# Mutating a nanobody against a bacterial nucleotidyltransferase domain-containing protein

Target sequence: MLDKETVVKLAERYALEVVKMLNPQAVVLFGSYAKGTAKVDSDIDIAVILNDFTGDYLEIYKQLYRLRRNISADIEPVLLDSSRDDSGFVAEVLKTGQILGTHSN

Starting nanobody, numbered sequentially along the chain: EVQLVESGGGVVQPGRSLRLSCAASGFTIHFGSQHWVRQAPGKGLEWIGNIFKSGIEFYNPSLKSLVTISRDDSTNTLYLQMNSLRAEDTAIYYCARDFVLRDGDDPDKTFSWGKGTLVTVSS

Predicted structure:
Amino acid sequence: MLDKETVVKLAERYALEVVKMLNPQAVVLFGSYAKGTAKVDSDIDIAVILNDFTGDYLEIYKQLYRLRRNISADIEPVLLDSSRDDSGFVAEVLKTGQILGTHSN
Amino acid sequence: EVQLVESGGGVVQPGRSLRLSCAASGFTIHFGSQHWVRQAPGKGLEWIGNIFKSGIEFYNPSLKSLVTISRDDSTNTLYLQMNSLRAEDTAIYYCARDFVLRDGDDPDKTFSWGKGTLVTVSS
Repeated sequence: MLDKETVVKLAERYALEVVKMLNPQAVVLFGSYAKGTAKVDSDIDIAVILNDFTGDYLEIYKQLYRLRRNISADIEPVLLDSSRDDSGFVAEVLKTGQILGTHSN
Repeated sequence: EVQLVESGGGVVQPGRSLRLSCAASGFTIHFGSQHWVRQAPGKGLEWIGNIFKSGIEFYNPSLKSLVTISRDDSTNTLYLQMNSLRAEDTAIYYCARDFVLRDGDDPDKTFSWGKGTLVTVSS
């Protein structure tokens, strides 16, 4: 469907806006596009990684979904917390994904 | 027409378990993320958790040990299993999907919501 270069550009645009909005620990492209196994109906999977988040998850998800409208409806954000990585999923995403943005001081 | 219909609520004694259902129509739950949210009387909405398209589940840390989200792709139904219920779990429980801009969608929506199902935890 979309080629990898187009997907990365869309993901980078999204990551830039997420960094401005939340200043997360990292924004990472993962899933099938990052692995090169994407199919025609694949989402653009974006991990938004926070550290020790204590705010309102629903409000952040609302902002993340609103933000994708100006970029691509194929973007699928997931909100993660690196301080609570019991399953190892955050570690796996950081290891195998494409880092698009990181925390700015 | 996209619809989410919650069911399984009712009055339940403290310490008991309850499984809520969310039947989806007009879209396929396998291809997106779905969320459970609740609203206790007089309070704001509280995010419970979501299930990612791969089947991985993420939970509000305050509720992590109390709830489990699952789904059945063959019946297009999302579930919330709640255990060891307490009076503070009395709430209207909603399922929601990530918003995807489609024909007829309100451009200001960020979620598509069900009507909710009331759970009352009372002796």

All structures and binding outcomes here are computed predictions, not measurements.

## F to I at position 58, D to W at 108, K to G at 109

Would these mutations likely weaken the binder's hold?

Prediction: Yes, so the starting design remains the baseline.

In CDR2, F58 lies against target V78, L80 and F89, while isoleucine reaches only L80. In CDR3, W108 trades a salt bridge to target R66 for packing on L58 and K62. Neither residue at 109 makes steady contact. The mutations' individual effects cannot be separated.

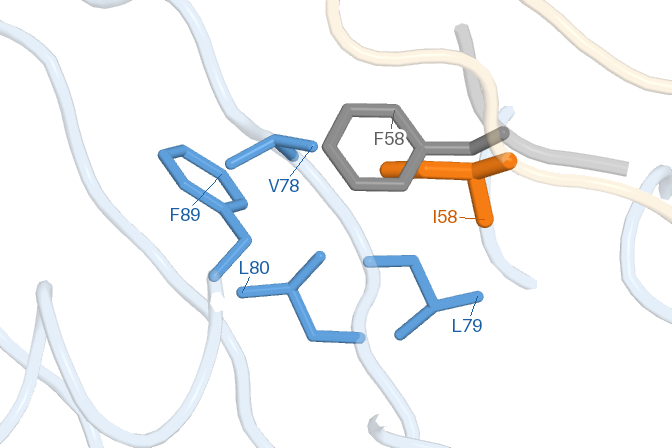
F to I at position 58 near target V78, L80 and F89, with the old side chain gray, the new orange and target residues blue. Only one of the repeated predictions is pictured each time, with dashes for its possible hydrogen bonds; the text goes by what most predictions agree on, which may be fewer bonds.

## V to K at position 100

Should this mutant be considered a downgrade from the baseline?

Prediction: No, an upgrade, and it becomes the baseline.

This CDR3 valine only grazes target R68. Lysine packs against R68 and forms a salt bridge with target E76, which plausibly outweighs having two positive charges close together.

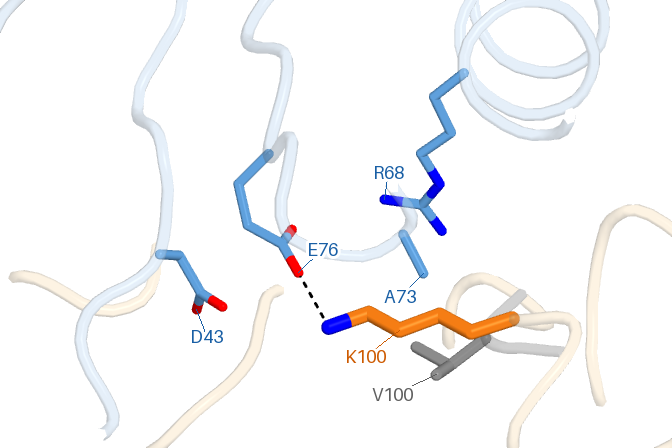
V to K at position 100, with target R68 and E76.

## P to V at position 107

True or false: this mutation would favor binding.

Prediction: False; it would disfavor binding, so proline stays.

CDR3's P107 makes a backbone hydrogen bond with target R69, whereas valine merely brushes R66 and R69. Binder K53 and K100 also lose a salt bridge each. Proline's rigid ring may help hold the loop in position.

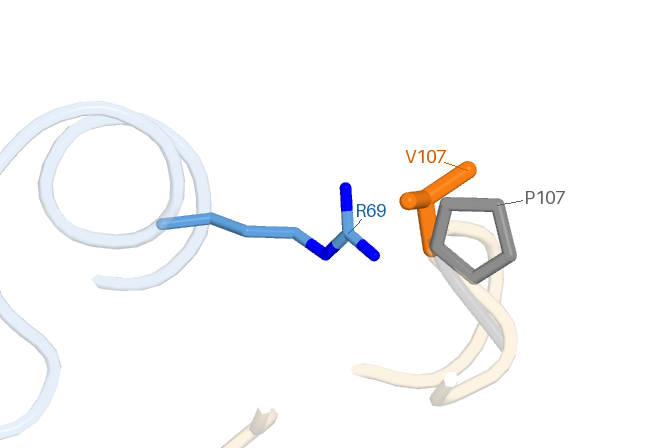
P to V at position 107, beside target R69.

## G to H at position 32

Would histidine here compromise the binder's grip?

Prediction: Yes, probably, so glycine is kept.

Neither residue at this CDR1 position touches the target consistently, so contacts don't explain the loss. The loop may need a backbone shape that glycine adopts more easily.

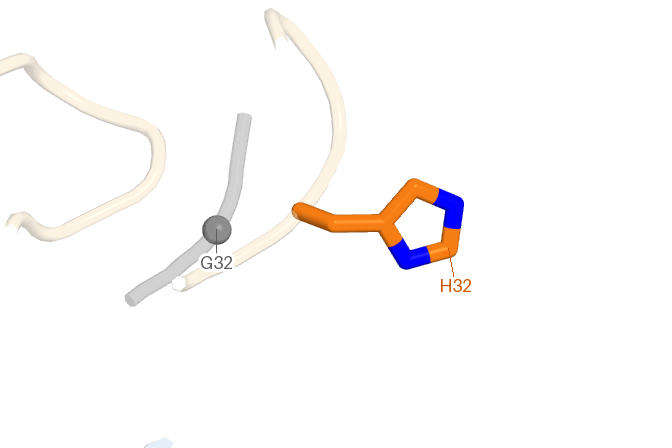
G to H at position 32, with no target residue close enough to draw.

## D to K at position 98

Is this mutant a step down from the baseline?

Prediction: Yes, a large one, and it is dropped.

In CDR3, D98 rests on target Y65 and pairs with R68, but sits near the negative E76. Lysine reverses that arrangement, pairing with E76 while pressing against the positive R68. Binder K100 loses its own bridge to E76, suggesting that the two lysines compete.

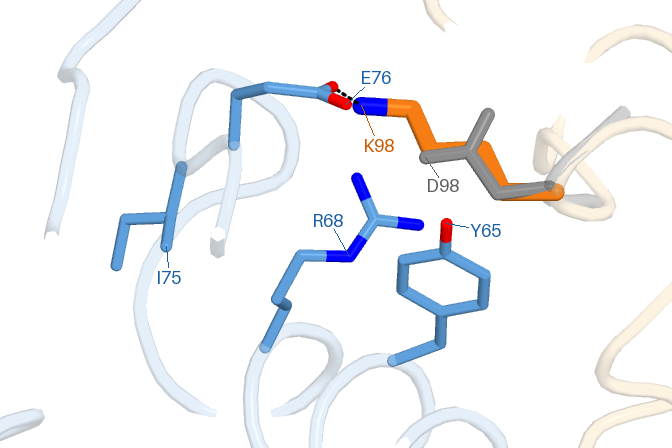
D to K at position 98, among target Y65, R68 and E76.

## H to M at position 35

True or false: methionine here would improve binding.

Prediction: False; binding would weaken, and the baseline stands.

CDR1's H35 sits against target Y61 and hydrogen-bonds to Y65. Methionine loses that bond and only skims target L58 and Y61. New hydrogen bonds elsewhere apparently fail to compensate.

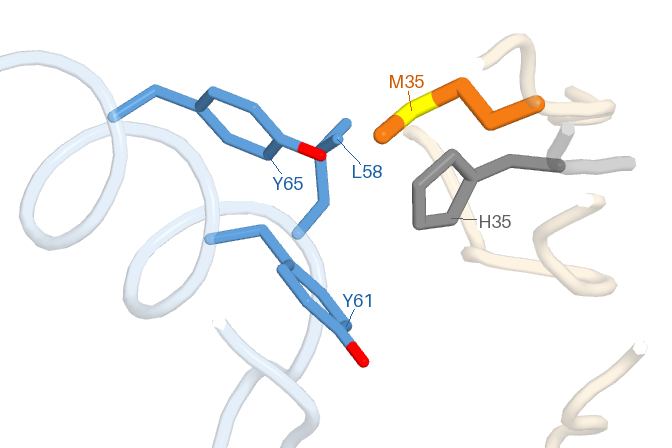
H to M at position 35, with target L58, Y61 and Y65.

## T to V at position 110

Would this mutation loosen the hold on the target?

Prediction: Unlikely; the hold probably stays the same, and the baseline is unchanged.

Valine resembles threonine in shape but lacks its hydroxyl. It preserves this CDR3 position's packing against target K62 and R66 and adds Y65, so the hydroxyl seems dispensable.

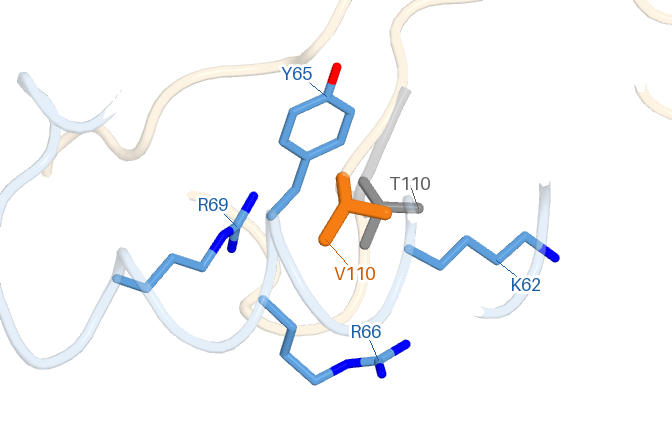
T to V at position 110, near target K62, Y65 and R66.

## H to Y at position 35

Does this mutant count as a downgrade?

Prediction: Yes, a severe one, so histidine stays.

The mutant cannot be placed reliably on the target, leaving no new contacts to inspect. Tyrosine may be too large for histidine's spot beside target Y61 and Y65. Together with the methionine result, this suggests that both shape and hydrogen bonding matter here.

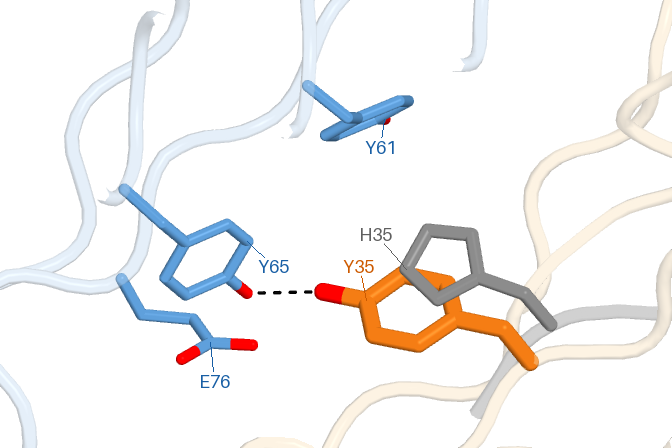
H to Y at position 35, with target Y61, Y65 and E76.

## F to L at position 52

True or false: relative to the baseline, leucine would favor binding.

Prediction: True. L52 joins K100 in the baseline.

Leucine keeps this CDR2 position against target E76 and V78 but gives up F30. Next door, binder K53 exchanges salt bridges with target D43 and D45 for packing and a backbone hydrogen bond at D41. The smaller side chain may let the loop settle more comfortably.

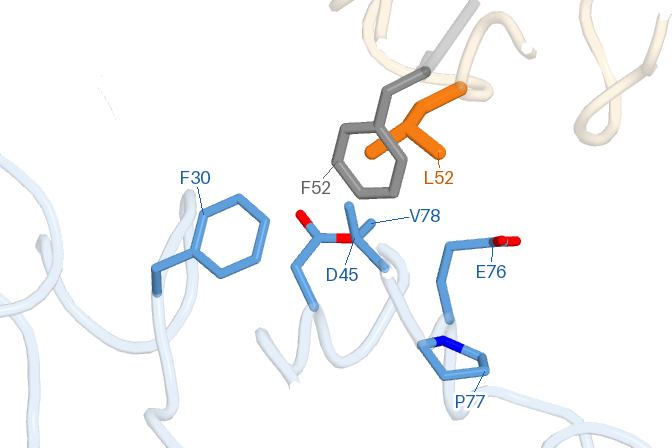
F to L at position 52, with target F30, E76 and V78.

## F to Q at position 58, D to W at 98, T to Q at 110

Would this combination compromise the binder's hold?

Prediction: Yes, likely by a wide margin, and it is discarded.

Q58 replaces hydrophobic packing with a hydrogen bond to target L79's backbone. W98 lies against target Y61, K62 and Y65 but forfeits the R68 salt bridge. Q110 leaves target K62 to hydrogen-bond with R68 and Y65's backbone. The whole binder shifts, perhaps to accommodate tryptophan, though no single mutation can be blamed.

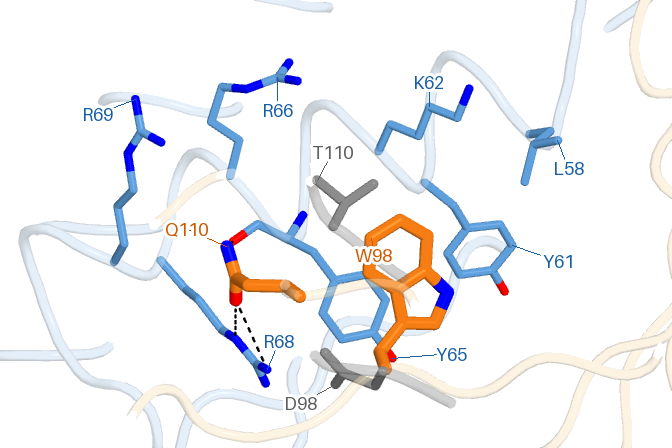
D to W at position 98 and T to Q at 110, near target Y61, K62, Y65 and R68.

## T to Q at position 110

Is this mutation a downgrade on its own?

Prediction: No, essentially a lateral move, so the baseline keeps threonine.

Packing moves from target K62 to Y65, and binder D103 gains a salt bridge with target R69. Position 110 again looks tolerant, and glutamine alone does not account for the previous mutant's decline.

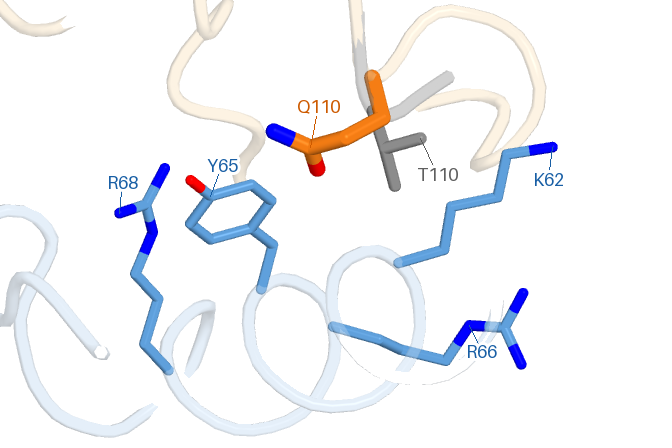
T to Q at position 110, beside target K62 and Y65.

## D to Y at position 105

True or false: tyrosine here would strengthen binding.

Prediction: False; binding would be about the same, and the mutation is not kept.

D105 in CDR3 has only a glancing contact with target R69, and tyrosine finds no lasting partner. An aromatic ring presumably adds little without a surface to lie against.

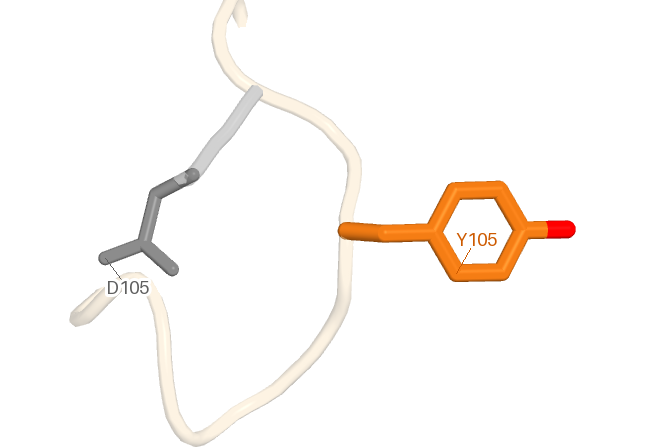
D to Y at position 105, with the old binder overlaid on the new pose and no target residue near enough to draw.

## S to R at position 33

Would arginine here weaken the grip on the target?

Prediction: Yes, probably sharply, so serine remains.

CDR1's S33 hydrogen-bonds to target E76. Arginine makes a salt bridge there, but also brings bulk and positive charge close to target R68. Position 100 tolerates similar charge neighbors, so limited room may be the difference.

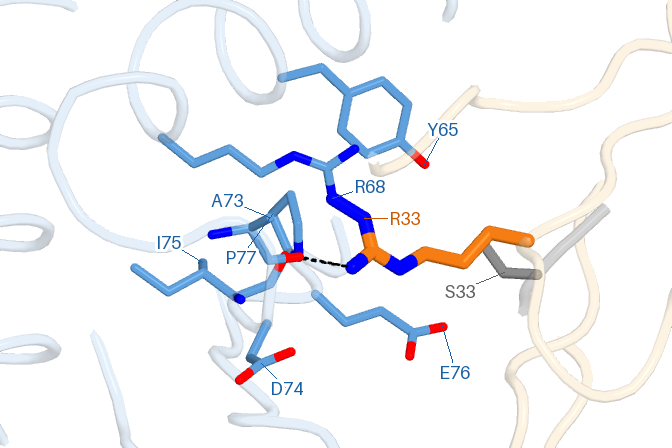
S to R at position 33, with target R68 and E76.

## F to L at position 58

Should we regard this mutant as a step backward?

Prediction: Yes, a downgrade, and the baseline holds.

Like isoleucine earlier, leucine retains target L80 but loses V78 and F89. Binder L52 picks up F89 while leaving target E76. Being hydrophobic is apparently not enough at position 58.

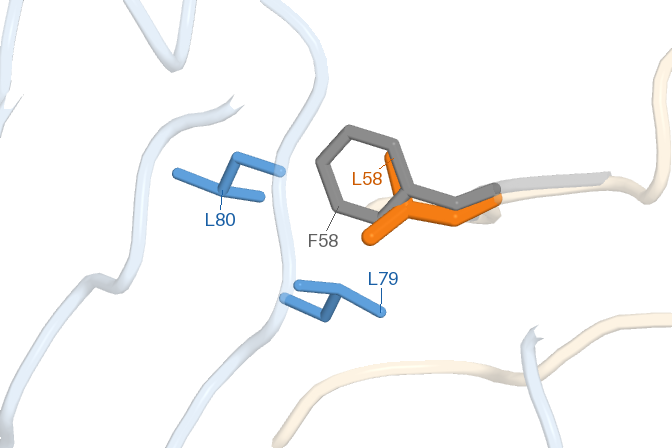
F to L at position 58 near target L79 and L80, with the old binder overlaid on the new pose.

## F to V at position 58

True or false: valine here would favor binding.

Prediction: False; binding would be essentially unaffected, so phenylalanine stays.

Valine keeps target V78 while losing L80 and F89, and binder I56 steps in against F89. Of the residues tried at 58, only phenylalanine and valine touch V78, hinting that this contact matters more than size.

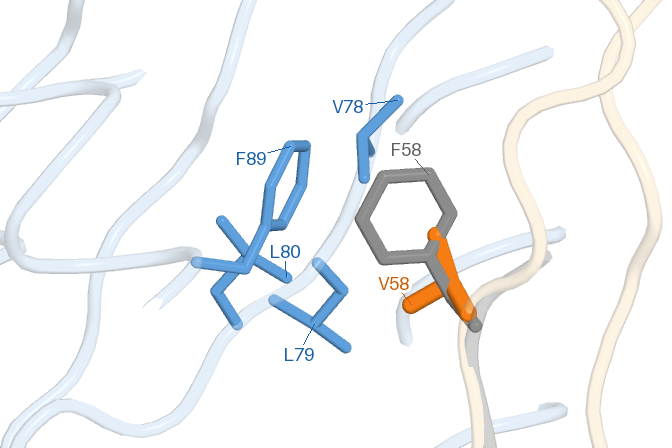
F to V at position 58, with target V78, L80 and F89.

## F to K at position 31, D to P at 98, T to V at 110

Would these mutations compromise the binder's hold?

Prediction: Unlikely; the hold would probably tighten. All three enter the baseline.

Position 31 in CDR1 has no stable target contact before or after. P98 stays against target Y65, shedding both aspartate's salt bridge to R68 and its like-charge encounter with E76. V110 keeps target K62 and adds R66, while binder F99 gains a backbone hydrogen bond with R68. Less repulsion and a stiffer loop could help, but proline is never tested alone.

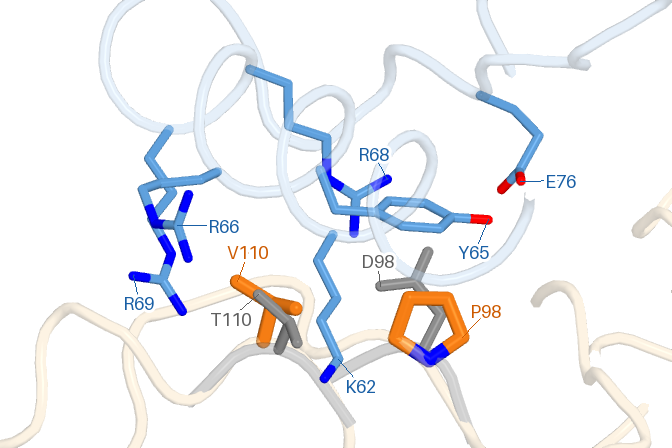
T to V at position 110 and D to P at 98, near target K62, Y65, R66, R68 and E76.

## K to S at position 31, L to Y at 52, K to R at 109

Is this mutant a downgrade from the baseline?

Prediction: Yes, and none of its mutations carries forward.

S31 makes faint contact with target D43. Y52 keeps target V78, leaves E76, reaches F30 and hydrogen-bonds to D45. R109 loses lysine's backbone hydrogen bond with target R69. The result fits a preference for leucine over aromatics at 52, although the CDR3 loss could also contribute.

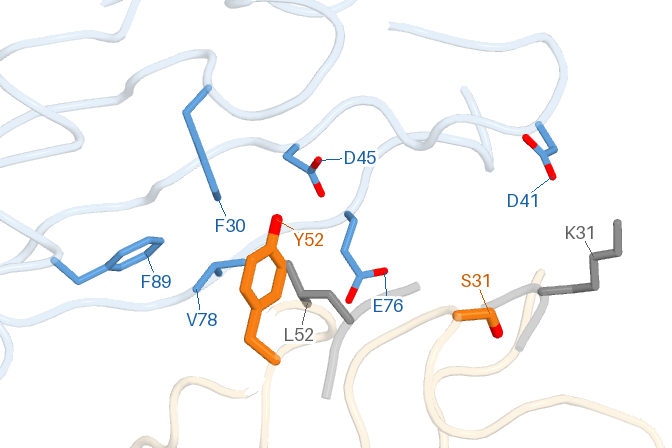
L to Y at position 52 and K to S at 31, with target F30, D45 and V78.

## S to Y at position 33, F to W at 99, P to K at 107

True or false: this combination would improve binding.

Prediction: False; it would disfavor binding, and it is set aside.

The CDR3 replacements preserve their backbone hydrogen bonds with target R68 and R69. Y33 swaps serine's hydrogen bond to target E76 for one to D45, and leans on E76 and V78. Binder H35 loses contact with target Y65, possibly through crowding by the new tyrosine, though the cause is not isolated.

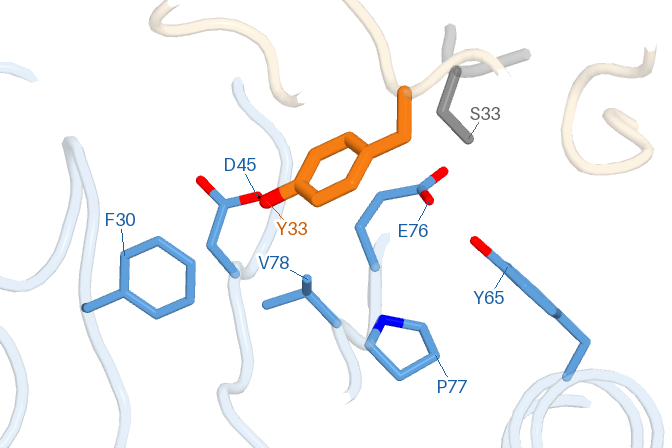
S to Y at position 33, near target D45, E76 and V78.

## What this target wants from a binder

The best design, predicted to bind far better than the start, carries F to K at position 31, F to L at 52, D to P at 98, V to K at 100 and T to V at 110.

Final sequence: EVQLVESGGGVVQPGRSLRLSCAASGFTIHKGSQHWVRQAPGKGLEWIGNILKSGIEFYNPSLKSLVTISRDDSTNTLYLQMNSLRAEDTAIYYCARPFKLRDGDDPDKVFSWGKGTLVTVSS

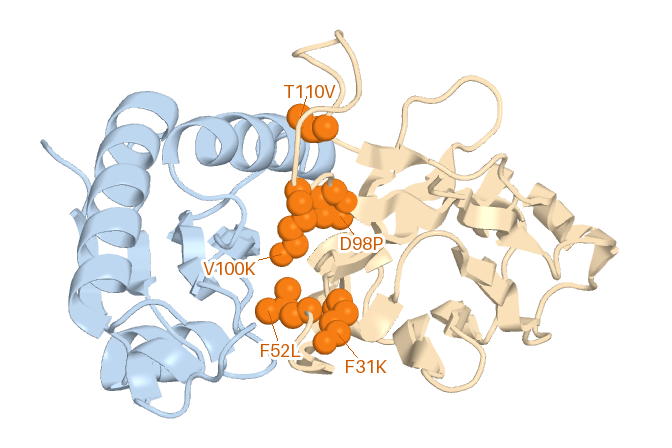
The final complex, with the target pale blue, the binder pale orange and side chains that differ from the start as orange spheres.

The modelled interface rests on hydrophobic packing. Framework V37, L45, W47 and W113, with CDR3's F111, surround L58 on a target helix, though none of them is tested by mutation. Nearby, the predictions favor histidine at binder position 35 for target Y61 and Y65, and a small hydrogen-bonding serine at 33 for target E76.

Against the target's strands, they favor leucine at 52 and a hydrophobic residue at 58 that reaches target V78, either phenylalanine or valine.

In CDR3, they favor proline at 107, lysine at 100 and, in combination with K31 and V110, proline at 98. The loop meets target R68 and R69 through backbone hydrogen bonds. K100 ends up against target A73, so its earlier salt bridge may not be its whole contribution. Positions 105 and 110 tolerate the single mutations tried.

The predictions argue against bulky residues at 33, methionine or tyrosine at 35, histidine in place of G32, and leucine at 58. They also warn against reaching for target E76 with a positive side chain from 33 or 98: the salt bridge forms, but target R68 is close by and predicted binding falls steeply.